Mutations in a nanobody directed at a bacterial DUF4411 protein

An arginine on one of the target's helices marked the binding site, where it met acidic and aromatic side chains of the starting nanobody. Beside it lay a loop and a hydrophobic patch. The target was a bacterial DUF4411 domain-containing protein, possibly represented by a single domain. All structures and binding outcomes were computational estimates, and none was measured.

Target sequence: MKYILDANVLIEAKNRYYGFDICPGFWNWLDQQFAAGTIVSTVAIRDELLEHGDDLTEWAKSRSDFFPVLDADSLPHLQTLAVWVRAQQYRAAAVTEFLSSADYQLIATAMGNGYTMVTHEVPSDSVKRVKIPEPCIAHGVPVISPFVMLRRLGARFDLRTP

Starting nanobody, numbered sequentially rather than by an antibody scheme: QVQLQESGGGLVQAGGSLRLSCTASGRTSSINDIGWFRQAPGKDREFVAAITWGGGNTDNAGSVKGRFTISRDNAKNTVYLQMNSLKPEDTAVYYCAAIVIASKTNFGEYDYWGQGTQVTVSS

Here is the predicted structure of the unmutated complex.
Amino acid sequence: MKYILDANVLIEAKNRYYGFDICPGFWNWLDQQFAAGTIVSTVAIRDELLEHGDDLTEWAKSRSDFFPVLDADSLPHLQTLAVWVRAQQYRAAAVTEFLSSADYQLIATAMGNGYTMVTHEVPSDSVKRVKIPEPCIAHGVPVISPFVMLRRLGARFDLRTP
Amino acid sequence: QVQLQESGGGLVQAGGSLRLSCTASGRTSSINDIGWFRQAPGKDREFVAAITWGGGNTDNAGSVKGRFTISRDNAKNTVYLQMNSLKPEDTAVYYCAAIVIASKTNFGEYDYWGQGTQVTVSS
């Protein structure tokens, strides 16, 4: 099983849960998962991280291989998602924002490759923003939290022994 | 809102097989995912397998890959864990758990748990 991460999973990991200074083990573990192909993301997500200008930007700069370009298997799903989102009750501004977003490409990648989506986002009744869970649920893309991903992959971060 | 009941646990000899069932009731249309977890005495609870409620996509922990198969019968609101080639280290209490689609802050988490069923594998 392969897992695909949105930008906010990485941003919250750095800012909130596993700061580079507090939990370097998480980032070393994450490197291993990306190198093995168990965890992936996309070039559009990397581009978003590069715009932040912080320590996570520096992390992402040296790891372009973790963020592949949109592949051929994903391309038909861009049209599928565009048709779907226009048929929902979202406001026109929300549709425009989604179709220009990294999330749009991310979900298409999950659809084309059979990946499990990993996100902190929760479903919403709002018509003002297209969130990740709704397109995923509508298109059979499994959705889990990053905490469930950690448990499924058996992640453990202990104190370093001398 | 969702209730889960495990069944099918018991005592089995090493190399044997057992099938666990997880039957869901209540607001089962809200279920996104059913997972199996296990906890052996003195150990942390660990993931075993998961299946999406609608799509049938499965995920297995490496320790059980090739030996355990997760499946569903949505007409019966039941998920099965077929356990083959059982080893003494598979001895544990097995729990099923659900991720639901409810618009709450815990989406993507296993918020609903069964009571567990004991599996004992003798050498």

This nanobody was the initial working design. Its Asp33 and Asp59 formed salt bridges with target Arg152, while Phe107 in CDR3 lay against the hydrophobic patch. Each variant was made from the working design, the best so far, and compared with it.

In T58N/G108T, the original Thr58 in CDR2 only grazed target Met1, while Gly108 in CDR3 hydrogen-bonded through its backbone to target Ser145. The variant's predicted affinity sank far below that of the working design. No reliable complex emerged. Branching at 108 may have disturbed the backbone pairing, although the mutations were not separated.

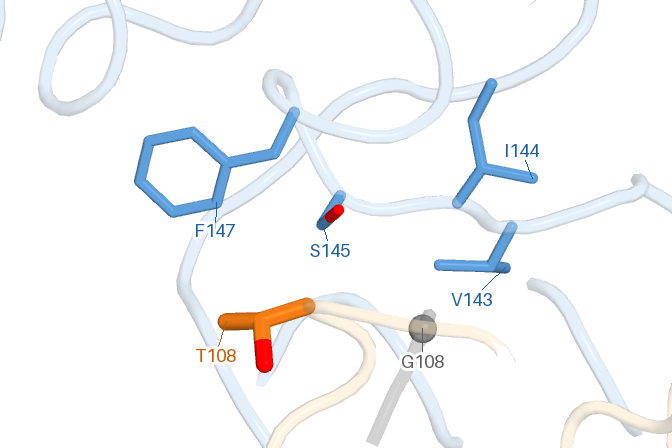
G108T on the earlier pose near target Ile144 and Ser145, with the old side chain gray, the new one orange and target residues blue. The close-ups each come from a single predicted structure, whose polar contacts are dashed; some don't hold up in repeat predictions, and the text doesn't count them.

E109P replaced a CDR3 glutamate that hydrogen-bonded to target Ser145. Computed affinity showed a large decline, and the binding mode became uncertain. Proline cannot make that side-chain bond and restricts the backbone, which could also have displaced the neighbouring Gly108.

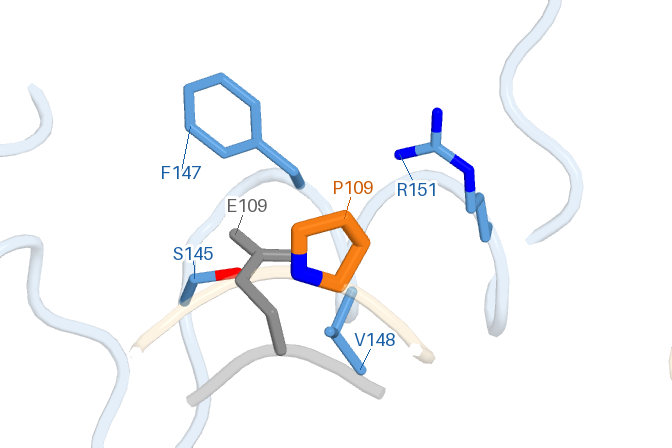
E109P near target Ser145, Phe147 and Val148.

I99V shortened a CDR3 isoleucine that lightly touched target Ile144. The predicted change in binding was a large decrease. The variant could not be placed with confidence, and so faint an original contact did not explain the size of the loss.

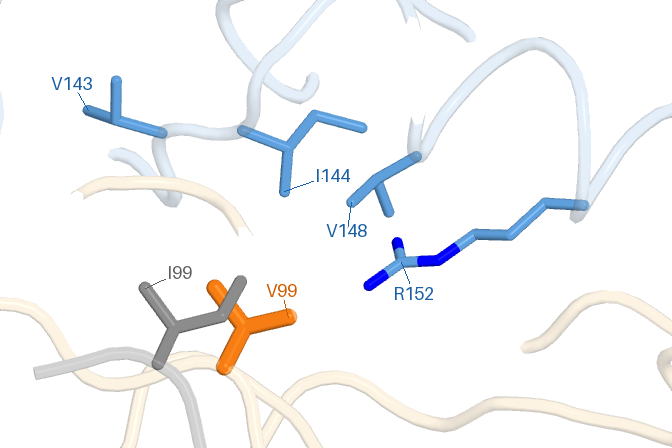
I99V near target Ile144 and Val148.

N32R changed a CDR1 asparagine at the edge of target Val143. The variant's modelled affinity fell far below that of the working design. No dependable pose was obtained, perhaps because a long, charged side chain fitted poorly beside this nonpolar loop.

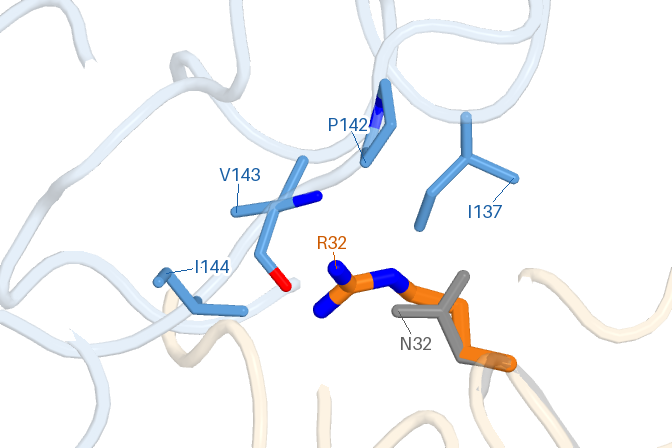
N32R on the earlier pose near target Pro142 and Val143.

V100A/I101L altered two CDR3 residues: Val100 had no stable target contact, and Ile101 packed against target Ile137. Computed affinity showed essentially no departure from the working design, which was retained. Leu101 kept the Ile137 contact and Ala100 made none, while binder Asn57 lost its packing on target Pro142. Either aliphatic isomer apparently suited position 101.

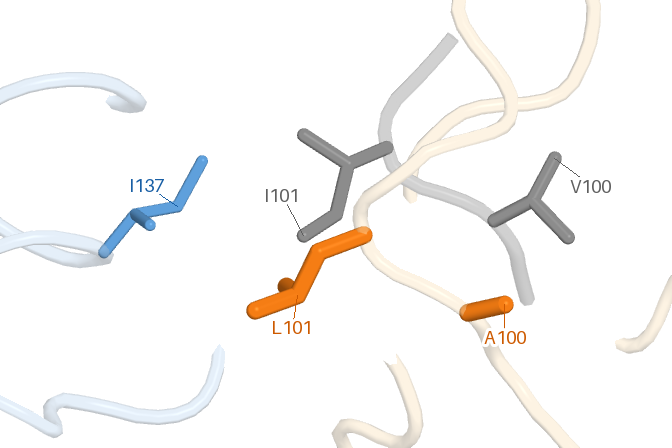
V100A/I101L near target Ile137.

I101L/T105E combined the same exchange opposite target Ile137 with replacement of CDR3 Thr105, which had no lasting target contact. The predicted change in binding was a large increase, and this became the working design. Leu101 still met Ile137, and Glu105 made no stable contact. Elsewhere, binder Ile99 gained packing on target Ile144 and Val148, and Asn32 replaced Asn57 against target Pro142. The nanobody may have settled closer to the hydrophobic surface, but neither mutation was tested alone.

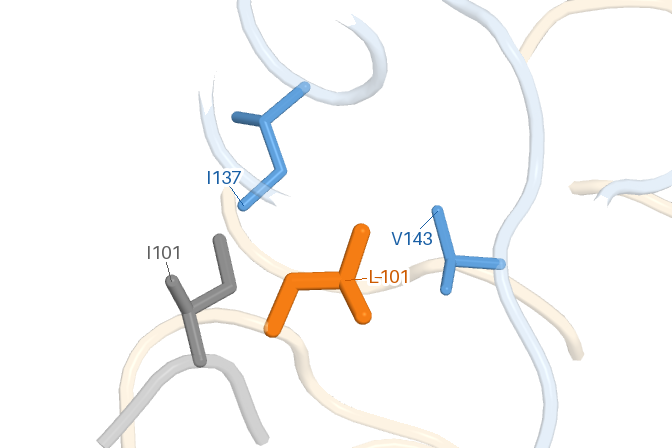
I101L near target Ile137 and Val143.

G54R/V100A/A102V/K104R changed three residues without stable target contacts, one in CDR2 and two in CDR3, along with CDR3 Lys104, which packed on target Pro123 and formed a salt bridge with Asp125. The variant's predicted affinity rose above that of the working design, and all four mutations were carried forward. Arg104 kept both interactions and added a hydrogen bond to the Pro123 backbone. Arg54 brushed target Gly140, while Ala100 and Val102 stayed out of contact. Arginine's extra hydrogen-bond donors at 104 offered a plausible, unisolated explanation.

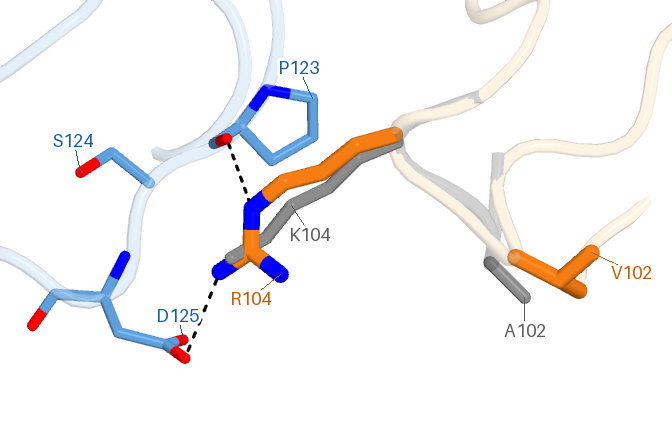
A102V/K104R near target Pro123, Ser124 and Asp125.

T52I/D59I/L101F/E109Q spanned CDR2 and CDR3. Thr52 had packed on target Pro142, Asp59 had touched Met1 and hydrogen-bonded to Tyr3, Leu101 had met Ile137, and Glu109 had bonded to Ser145. Computed affinity showed a steep decline. Ile52 added packing on Met1 and Phe101 kept Ile137, but Ile59 and Gln109 both lost the hydrogen bonds. Binder Asn32, Asn57 and Arg104 each lost a contact too. Added hydrophobic bulk probably failed to compensate for the missing polar interactions.

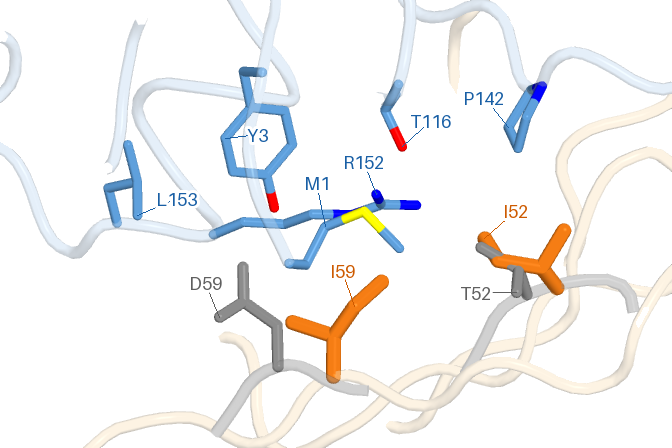
T52I/D59I near target Met1, Tyr3, Pro142 and Arg152.

N32K/N57G/G108K/Y110F affected all three CDRs. Asn32 had packed on target Pro142 and bonded to the Val143 backbone, Asn57 had bonded to the Gly114 backbone, and Gly108 had paired with Ser145. Tyr110 had packed on Val148 and bonded to Arg152. The predicted change in binding was a large decrease, with no reliable pose. Gly57 and Phe110 lacked their predecessors' polar groups, and the lysines may have crowded close backbone contacts, so several causes were possible.

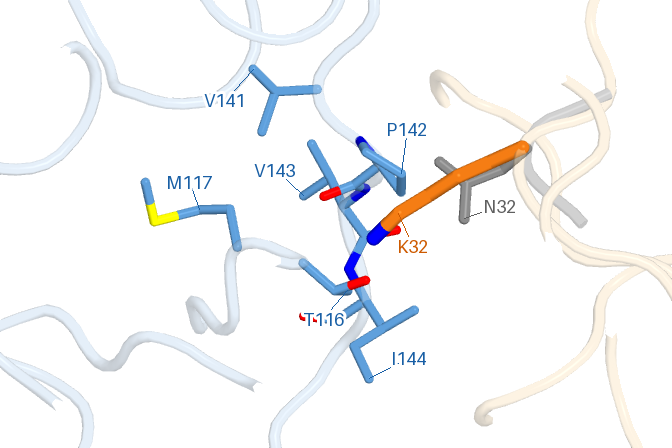
N32K on the earlier pose near target Pro142, Val143 and Ile144.

A50Q enlarged a CDR2 alanine that just reached target Arg152. The variant's modelled affinity dropped below that of the working design. Gln50 packed against Arg152 without a hydrogen bond, and binder Asn57 lost its bond to target Gly114. Enclosing an unpaired amide may have cost more than the packing returned.

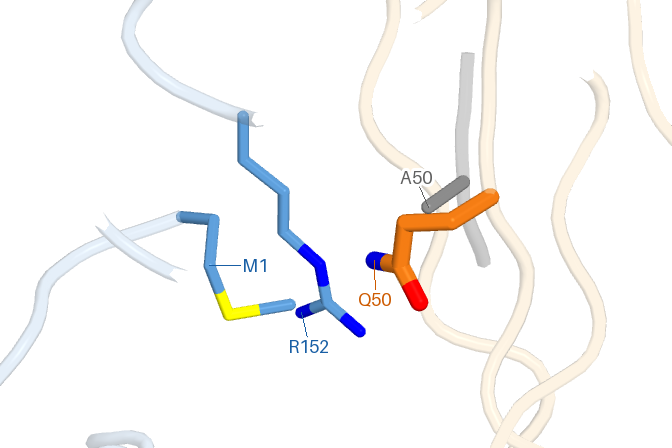
A50Q near target Met1 and Arg152.

N32Y put an aromatic ring in place of the asparagine contacting target Pro142 and the Val143 backbone. Computed affinity showed a large decline. Tyr32 bonded to and packed on Val143 but left Pro142. Binder Asn57 moved from target Gly114 to Gly140 and Pro142, and framework Asp44 gained a salt bridge with target Arg156. Meanwhile, binder Leu101 lost Ile137 and Arg104 lost its Pro123 hydrogen bond. The ring appeared to shift the whole nanobody, consistent with limited room at 32.

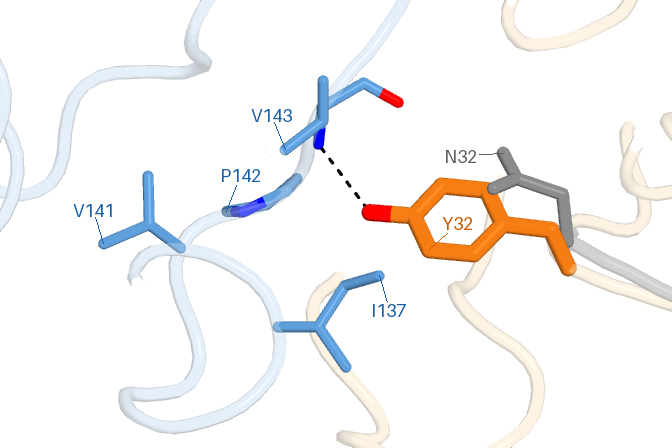
N32Y near target Ile137, Pro142 and Val143, with the old binder laid onto the new pose.

R104Y replaced the arginine that packed on target Pro123, bonded to its backbone and paired with Asp125. The predicted change in binding was a large decrease. Tyr104 kept the packing but lost the backbone bond, and offered Asp125 only a neutral hydrogen bond. Binder Asn32, Asn57 and Ile99 also lost contacts. This loop seemed to prefer a flexible, positively charged partner.

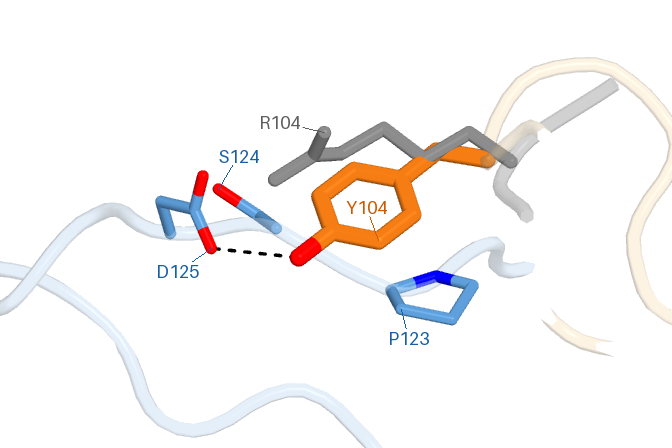
R104Y near target Pro123, Ser124 and Asp125.

D59E lengthened the CDR2 aspartate that touched target Met1 and hydrogen-bonded to Tyr3. The variant's predicted affinity rose above that of the working design, and the mutation was kept. Glu59 preserved both contacts and added packing on target Arg152. The extra methylene probably supplied reach without sacrificing the carboxylate's bond to the tyrosine.

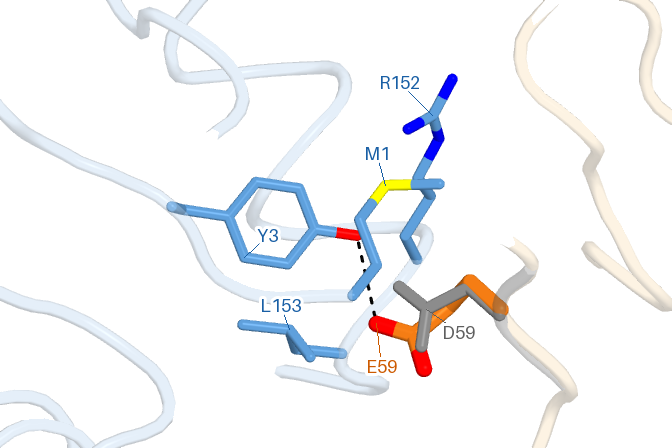
D59E near target Met1, Tyr3 and Arg152.

R54S/R104S/E109N/Y110I shortened four interface residues. Arg54 had contacted target Gly140, Arg104 had held Pro123, Glu109 had bonded to Ser145, and Tyr110 had engaged Val148 and Arg152. Computed affinity showed a large decline, and no convincing complex formed. The smaller side chains likely gave up several anchors at once, leaving their individual shares unknown.

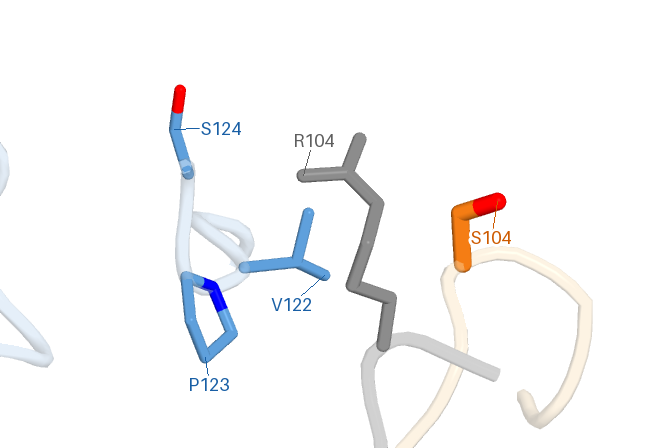
R104S on the earlier pose near target Val122, Pro123 and Ser124.

F107Y added a hydroxyl to the CDR3 ring that lay against target Val122, Pro123, Pro133, Ile137 and Val143. The predicted change in binding was a decrease. Tyr107 kept the first three contacts but lost Ile137 and Val143. The hydroxyl presumably found no partner in this nonpolar pocket and displaced the ring.

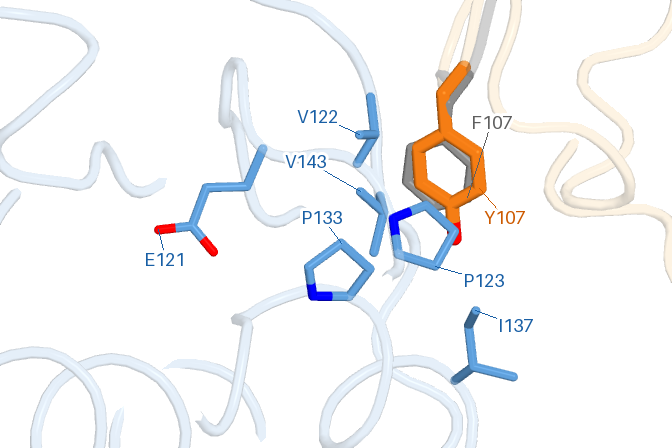
F107Y near target Val122, Pro123, Pro133, Ile137 and Val143.

I99K/L101I/R104K/G108R altered CDR3, where Ile99 had packed on target Ile144 and Val148, Leu101 had met Ile137, Arg104 had held Pro123, and Gly108 had paired with Ser145. The variant's modelled affinity sank far below that of the working design, and its pose was unresolved. Ile101 and Lys104 had been accommodated in the starting nanobody, so the charge at hydrophobic position 99 and the bulk at 108 were the likelier causes.

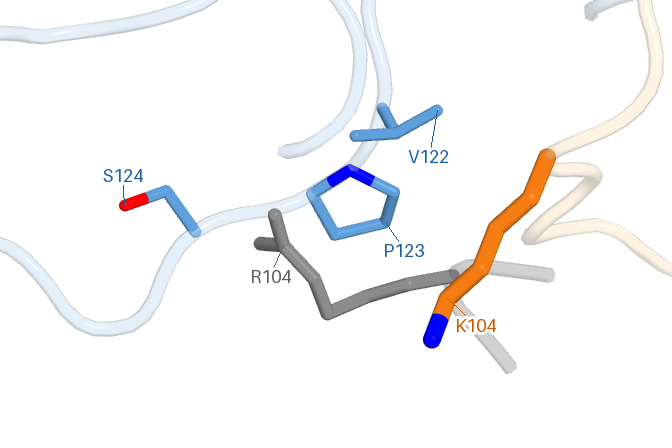
R104K on the earlier pose near target Val122, Pro123 and Ser124.

The best design overall carried G54R/D59E/V100A/I101L/A102V/K104R/T105E. Its interface was modelled with confidence, and its predicted binding was far stronger than that of the starting nanobody.

Final sequence: QVQLQESGGGLVQAGGSLRLSCTASGRTSSINDIGWFRQAPGKDREFVAAITWRGGNTENAGSVKGRFTISRDNAKNTVYLQMNSLKPEDTAVYYCAAIALVSRENFGEYDYWGQGTQVTVSS

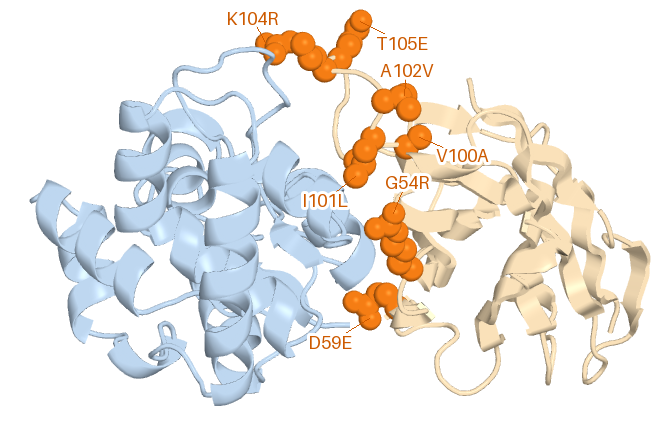
The final complex, with the target pale blue, the binder pale orange and side chains differing from the start as orange spheres.

The predictions favored a hydrophobic CDR3 core: Phe107 in the target pocket between Val122 and Val143, Ile99 against Ile144 and Val148, and leucine or isoleucine at 101 against Ile137. Target Arg152 was surrounded by binder Asp33, Phe47, Glu59 and Tyr110, with glutamate preferred to aspartate at 59, where it also bonded to target Tyr3. The target's loops were best served by a compact Asn32 at the Val143 backbone, a basic residue such as Arg104 at Pro123, and Gly108 and Glu109 at Ser145. The predictions disfavored large side chains at 32, glutamine at 50, valine at 99, tyrosine at 104 or 107, and proline at 109. Every variant that replaced Gly108 also had much weaker computed binding, although each carried other mutations.